Mutating a minibinder against ribosomal protein uS8

A glutamate projects from a strand of the target, and both helices of a 69-residue minibinder gather around it. The target is the bacterial small ribosomal subunit protein uS8. All structures and effects described here come from a predictive model, and real binding may differ.

Target sequence: MARPSVLRYSHSDPIGDLLARIRNAGQAGLPHTDVPASRQKASILGILEREGYIAGFEQLEVEGPQAQLRILLKYDTDRQPVIKAAKRVSKPGRRQYTRAREIPLIRGGTGIAIISTSQGIMTGRQAYRRKLGGEHICSVW

Starting binder sequence: DEDEDLSEEEKEAKRKRAEAENILMNMAGLVDLLLAVFEKQKDPKKRERSARRIARAFRREARKLAALQ

Backbone model:
């Protein structure tokens, strides 16, 4: 079955799409948002959940050809999204890598960098402690 | 603003209530997610994994709520 324009966006930068969907849903005050499932997205969401940026996520088998990841958004006491911003750092066609000692602090340490290393996707703090460099996928704060 | 006239005790109680309400809202979202998993995940093994993950998240929120008291 042919996949029209939605698949084209996911194919070109699925992680950028993930971050945009989270940002847009948070700005709209929605309780959740769904994205097409993938292992890389699930790994990133696992970090966001552990670090307190989202309330949770799970894979759902919905009507249609592809499973979805349902992401529970998190809000502070002022009803503003806990995720204030997300930056897609390494992009298709222009990858960004970092050595362990050069992983940037995000917002002076109050945000997180998400790094793809040889031992998996982890926070910049974890990668630094393990002396692992890798691809700087995105930053969240 | 009316918050400026509150005593420090009243301001603290207001903050604790707002935080408790926020924690409870997150817990309610986790319950809704569990219901969605039960209805829309047909593989029993995946349902069990999801339920365990949701339970861990629920316990984390419950611990935050207990810490406010």
């Amino acid at each position: 079955m042919a996949r029209p324009s939605v698949l084209r966006y996911s194919h070109s930068d699925p992680i950028g799409d993930l971050l945009a969907r989270i940002r847009n849903a948070g700005q709209a005050g929605l309780p959740h948002t769904d994205v097409p499932a993938s292992r890389q997205k699930a790994s990133i969401l696992g970090i966001l959940e552990r670090e307190g940026y989202i309330a949770g996520f799970e894979q759902l088998e919905v009507e249609g050809p592809q499973a979805q990841l349902r992401i529970l958004l998190k809000y502070d006491t002022d009803r503003q999204p806990v995720i204030k911003a997300a930056k897609r750092v390494s992009k298709p066609g222009r990858r960004q890598y970092t050595r362990a000692r050069e992983i940037p602090l995000i917002r002076g340490g109050t945000g997180i960098a998400i790094i793809s290393t040889s031992q998996g996707i982890m926070t910049g703090r974890q990668a630094y402690r393990r002396k692992l460099g890798g691809e700087h996928i995105c930053s969240v704060w | 603003d009316e918050d400026e006239d509150l005593s420090e005790e009243e301001k603290e109680a207001k903050r604790k209530r707002a935080e408790a309400e926020n924690i409870l809202m997150n817990m309610a979202g986790l319950v809704d997610l569990l219901l969605a998993v039960f209805e829309k995940q047909k593989d029993p093994k995946k349902r069990e994994r999801s339920a365990r993950r949701i339970a861990r998240a629920f316990r984390r929120e419950a611990r935050k709520l207990a810490a406010l008291q």

That glutamate, Glu58, touches binder Leu33 and Val37 in the first helix and Ser50, Arg53 and Ile54 in the second. Each mutant is compared with the parent, the best design up to that point, and mutations always refer to the binder.

N22R+L33V+V37T reduces predicted binding. In the parent, Asn22 hydrogen-bonds to the backbone of target Tyr75, Leu33 lies against target Phe57, Glu58, Arg70 and Leu72, and Val37 meets Glu58. The mutant cannot be placed reliably, perhaps because a shorter valine and a more polar threonine loosen this packing.

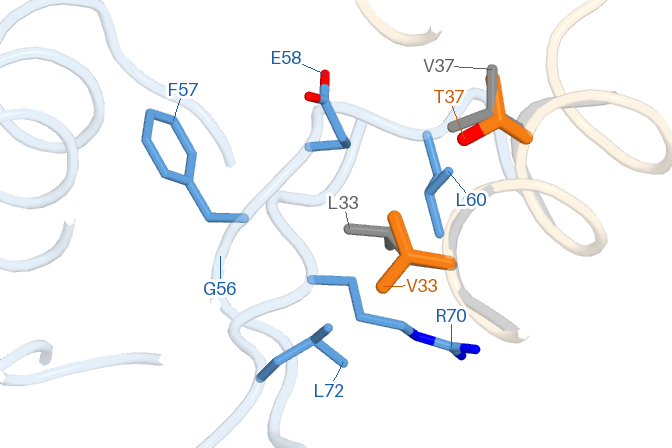
L33V and V37T on the parent's pose near Phe57, Glu58, Arg70 and Leu72, with old side chains gray, new ones orange and target residues blue. Each close-up shows one of several predicted models, with close polar atoms joined by dashes; the description keeps to bonds found in a majority of the models.

With N26G+Q41M, predicted binding is reduced. Binder Asn26 only grazes target Lys74, and Gln41, in the loop between the helices, brushes target Gln59 and Glu61. Such faint contacts do not explain the mutant's uncertain placement, though glycine may destabilize the first helix.

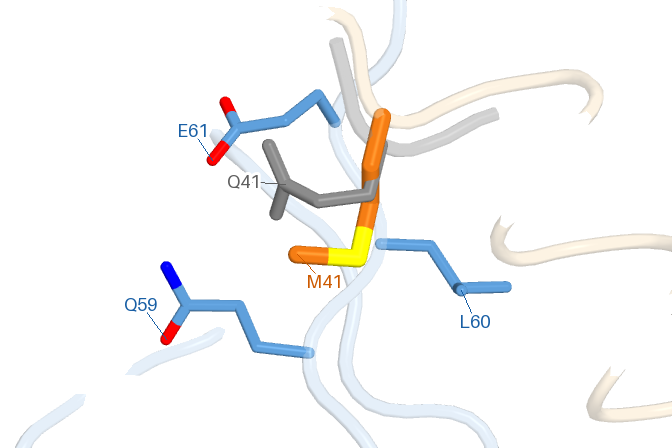
Q41M beside target Gln59, Leu60 and Glu61.

N26I+Q41T greatly improves predicted binding and becomes the parent. Where asparagine hardly made contact, Ile26 rests against target Ala55 and Lys74, whose long hydrocarbon stem can suit a nonpolar partner. Thr41 packs against target Glu61 and hydrogen-bonds to its backbone. Either mutation, or both, could supply the gain.

Elsewhere, binder Val37 reaches target Leu60 and binder Lys46 forms a salt bridge with Glu61. Binder Lys40 loses its backbone hydrogen bond with Glu61, and Arg53 gives up its bonds to target Glu49 and the Phe57 backbone.

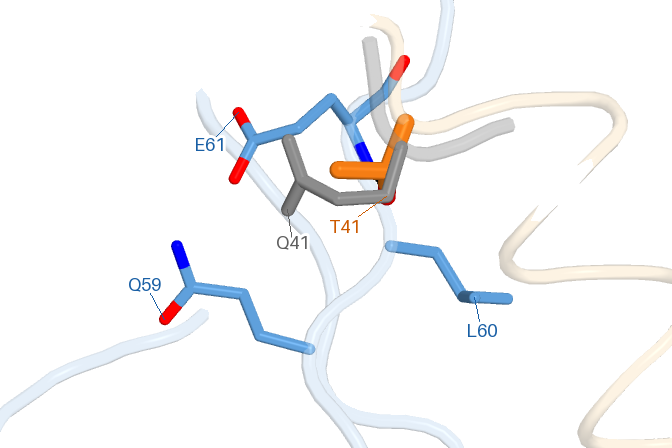
Q41T beside target Gln59, Leu60 and Glu61.

For N22V+A36E+S50A, predicted binding is sharply reduced. Valine and alanine lack the polar groups with which Asn22 and Ser50 hydrogen-bond to target Tyr75 and Glu58, and glutamate brings a charge to where Ala36 meets the target's nonpolar Leu60. Any of these could be responsible.

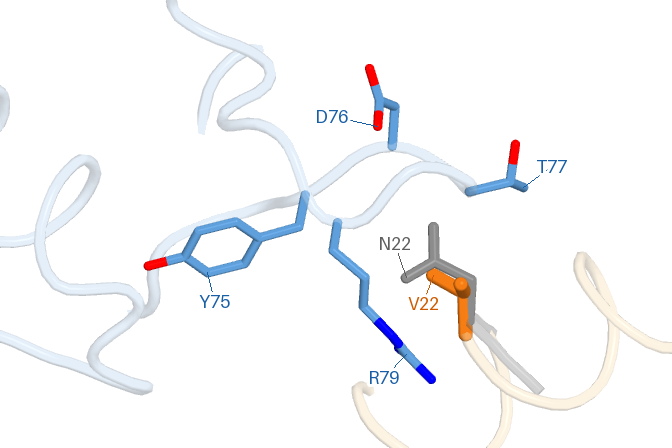
N22V on the parent's pose, near target Tyr75, Asp76, Thr77 and Arg79.

A36V+K40A+T41N improves predicted binding, and all three mutations are carried forward. Val36 and Ala40 touch target Leu60, as their predecessors do, while binder Val37 loses that contact. Asn41 keeps the threonine's contacts with target Glu61 and adds a hydrogen bond to the Gln59 backbone. An amide can both donate and accept hydrogen bonds, which plausibly suits exposed backbone, but this mutant does not isolate its contribution.

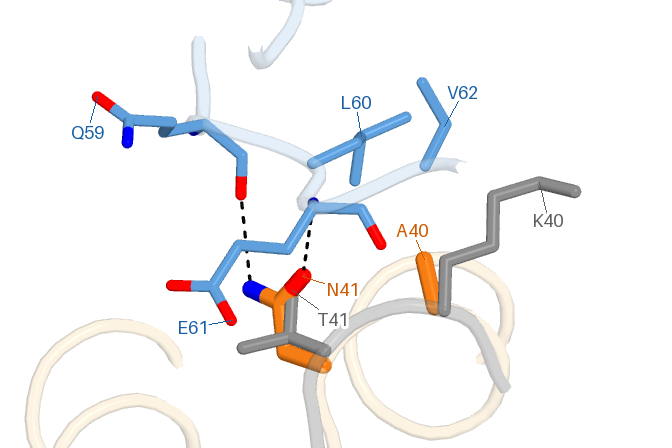
T41N and K40A with target Gln59, Leu60, Glu61 and Val62.

S50G alone greatly reduces predicted binding. Ser50 sits against target Glu58 and hydrogen-bonds to it, whereas the glycine mutant yields no dependable complex. Losing the hydroxyl is a likely cause, and glycine may also loosen the second helix.

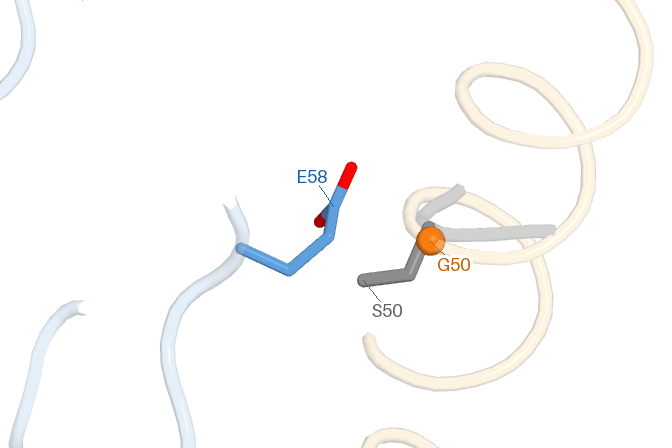
S50G on the parent's pose, beside target Glu58.

With N22H+A57F, predicted binding falls steeply. Histidine may not reproduce the hydrogen bond from Asn22 to the target's Tyr75 backbone. Binder Ala57 just skims target Glu49 and Ala55, and there may be too little room for a phenyl ring.

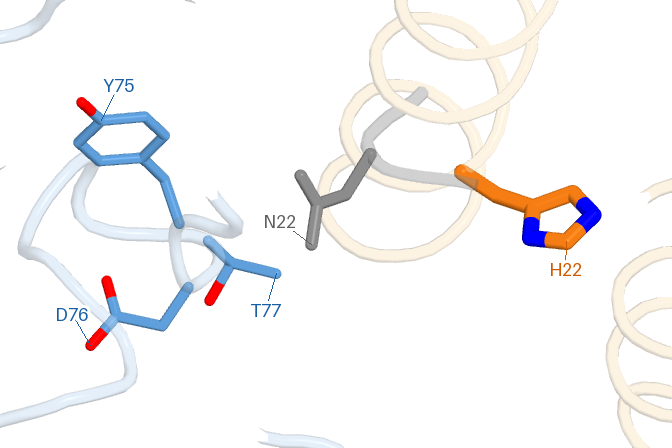
N22H on the parent's pose, near target Tyr75, Asp76 and Thr77.

E19W+L33N+A57V leaves predicted binding much reduced. Binder Glu19 and Ala57 make only marginal contact, so the natural suspect is L33N, which puts a short polar group where leucine covers target Phe57 and Leu72. The other two mutations cannot be ruled out, however.

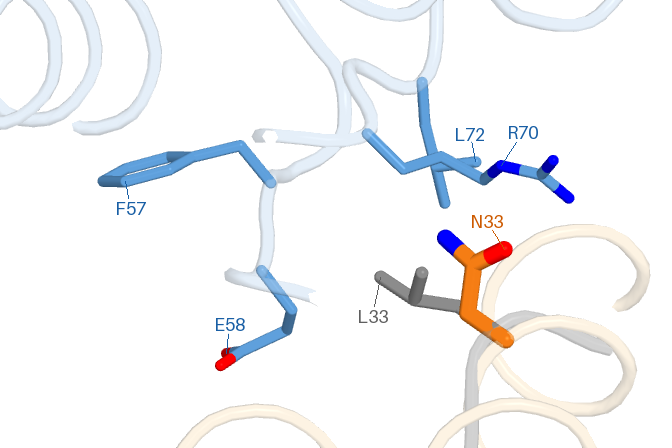
L33N on the parent's pose, among target Phe57, Glu58, Arg70 and Leu72.

A40N+N41E+R56K strongly reduces predicted binding. Glutamate at 41 cannot donate side-chain hydrogen bonds as asparagine can, and it may be repelled by target Glu61. Asn40 also brings a polar group toward target Leu60. Binder Arg56 has no stable contact to lose.

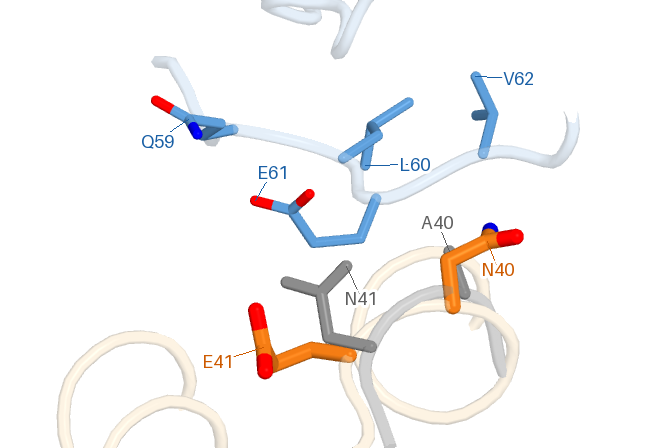
N41E and A40N with target Gln59, Leu60, Glu61 and Val62.

For L30W+A57F, predicted binding is greatly reduced. Leu30 already reaches target Leu72, so tryptophan may overfill that spot. A57F has now appeared in two unfavorable mutants, which fits crowding near target Ala55 without proving it.

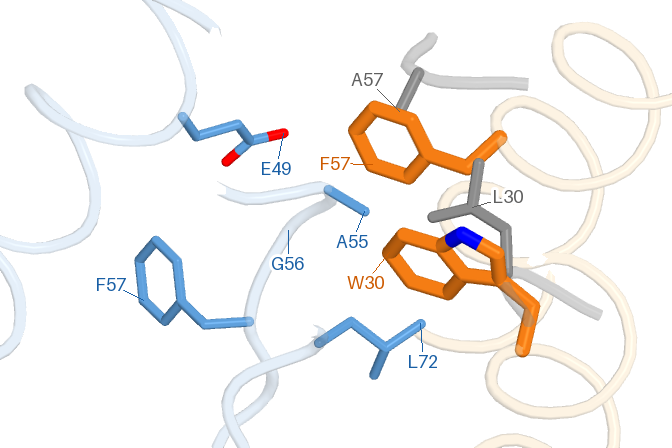
L30W and A57F near target Glu49, Ala55, Phe57 and Leu72.

A40R+R60Y brings a large reduction in predicted binding. Tyrosine cannot keep the salt bridge between binder Arg60 and target Glu49. Arginine replaces alanine beside target Leu60, but earlier parents accommodate lysine there, so length and charge at 40 are a less convincing explanation.

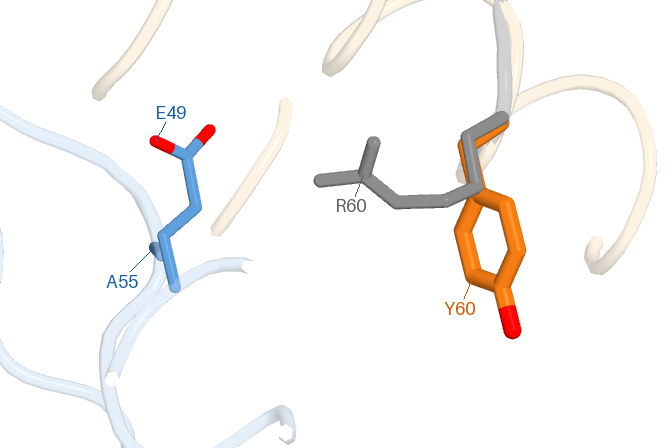
R60Y on the parent's pose, near target Glu49 and Ala55.

With A13E+V36E+N41Q, predicted binding drops far below the parent's. Binder Ala13 makes no lasting contact. Glu36 trades a nonpolar contact with target Leu60 for a charge, and the extra carbon of Gln41 may carry its amide out of register with the target backbone at Gln59 and Glu61.

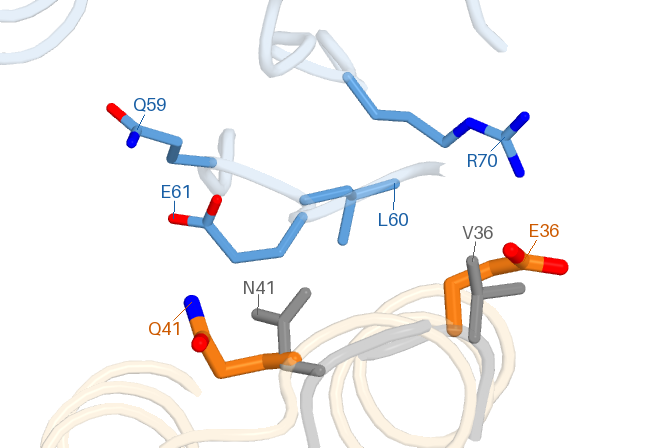
V36E and N41Q with target Gln59, Leu60, Glu61 and Arg70.

A18G+K46Q+R60Q sharply reduces predicted binding. Glycine removes the methyl group resting on target Thr77, and the neutral glutamines cannot form the salt bridges to target Glu61 and Glu49. Lost charge pairing is a reasonable explanation, though the effects cannot be separated.

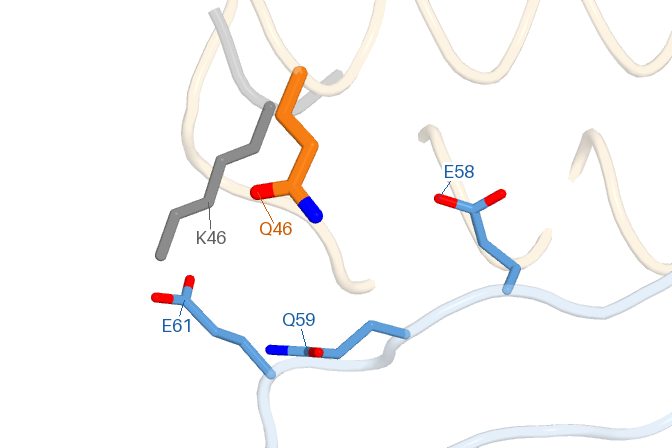
K46Q near target Glu58, Gln59 and Glu61.

For N22Q+L33K, predicted binding is much reduced. Glutamine keeps the amide of Asn22 but may overshoot the target's Tyr75 backbone. Lysine puts a positive charge into the largely nonpolar seat of Leu33, close to the target's positive Arg70.

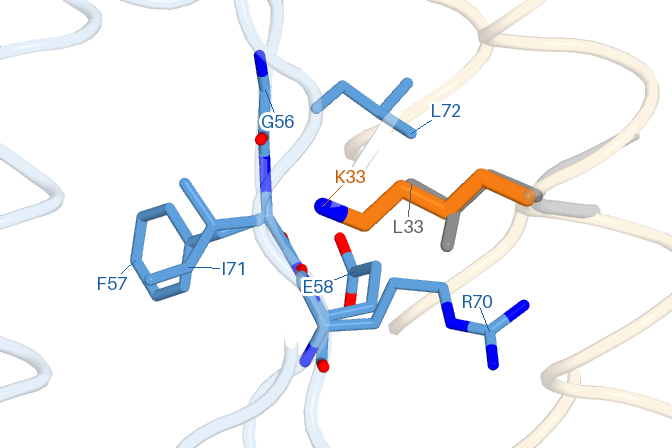
L33K on the parent's pose, among target Phe57, Glu58, Arg70 and Leu72.

V36A improves predicted binding and becomes the parent. Alanine, the starting residue, touches target Leu60 just as valine does, so the contacts do not explain the gain. It may fit more easily, and it generally favors helices more than valine. The reversal also suggests that the earlier gain from A36V+K40A+T41N comes from position 40, 41 or both.

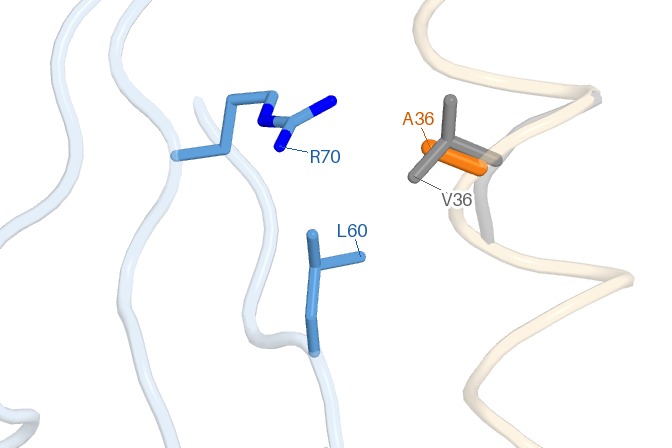
V36A beside target Leu60 and Arg70.

With S50E, predicted binding is greatly reduced. A small hydrogen-bond donor to target Glu58 gives way to a longer acid that probably repels it. Together with S50G, this suggests that the position needs both compactness and a donor group.

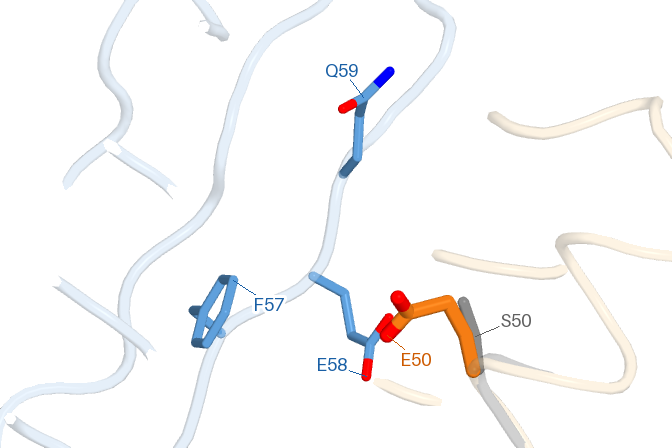
S50E on the parent's pose, near target Phe57, Glu58 and Gln59.

E19K strongly reduces predicted binding. Glu19 has only a glancing contact with target Thr77, yet the mutant has no trustworthy placement. The contacts do not account for this, although reversing a charge could disturb the binder's own electrostatics.

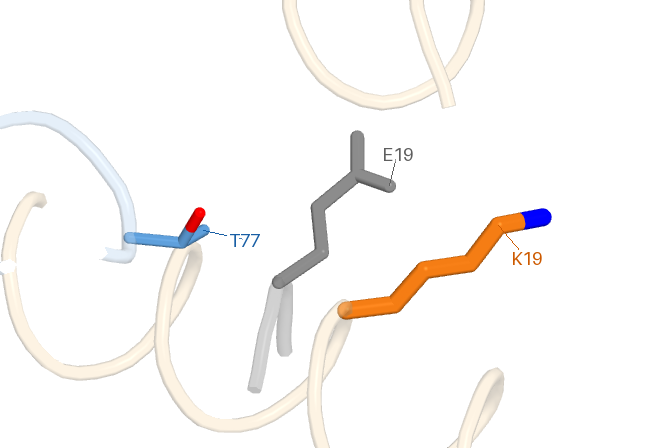
E19K on the parent's pose, beside target Thr77.

N22K+K46Y+S50N leaves predicted binding greatly reduced. It alters the hydrogen bond partners of target Tyr75 and Glu58 and removes the charge that pairs with target Glu61. The larger replacements probably cannot rebuild this polar network.

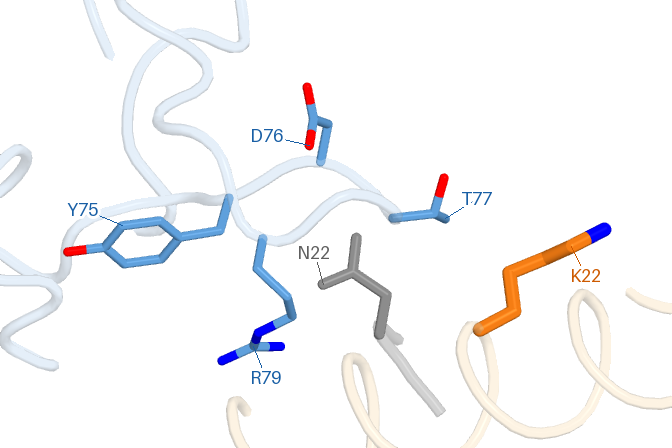
N22K on the parent's pose, near target Tyr75, Asp76, Thr77 and Arg79.

The best design overall is the V36A mutant, which differs from the start by N26I+K40A+Q41N. Its predicted binding is greatly improved over the start, and its interface is modelled with confidence.

Final binder sequence: DEDEDLSEEEKEAKRKRAEAENILMIMAGLVDLLLAVFEANKDPKKRERSARRIARAFRREARKLAALQ

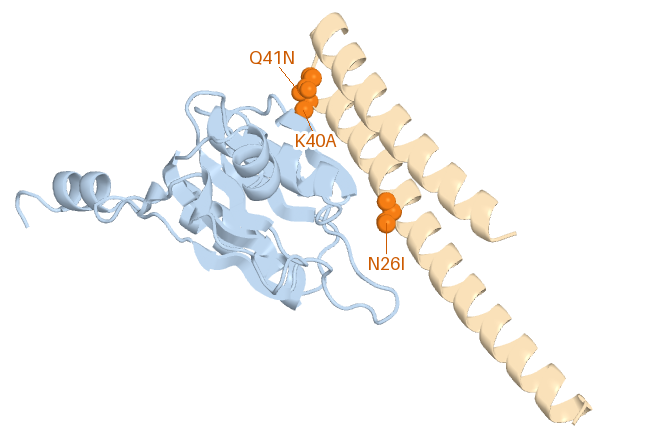
The final complex, with the target pale blue, the binder pale orange and side chains that differ from the start as orange spheres.

Against this target, the predictions favor a nonpolar face on the binder's first helix: Ala18 on target Thr77, Ile26 on Lys74, Leu30 on Leu72, Leu33 on the patch around Phe57, Val37 on Glu58, and alanines at 36 and 40 on Leu60. They favor short polar side chains for hydrogen bonds, with binder Asn22 and Asn41 reaching the target backbone and Ser50 reaching Glu58. Binder Lys46 and Arg53 supply positive partners for target Glu61 and Glu58.

Single mutations argue most clearly against glycine or glutamate at 50 and lysine at 19, and less strongly against valine at 36. Combined mutations, with less certainty, argue against replacing Asn22, placing polar or charged groups at 33 and 36, adding bulk at 30 and 57, and removing the positive charges that face the target's glutamates.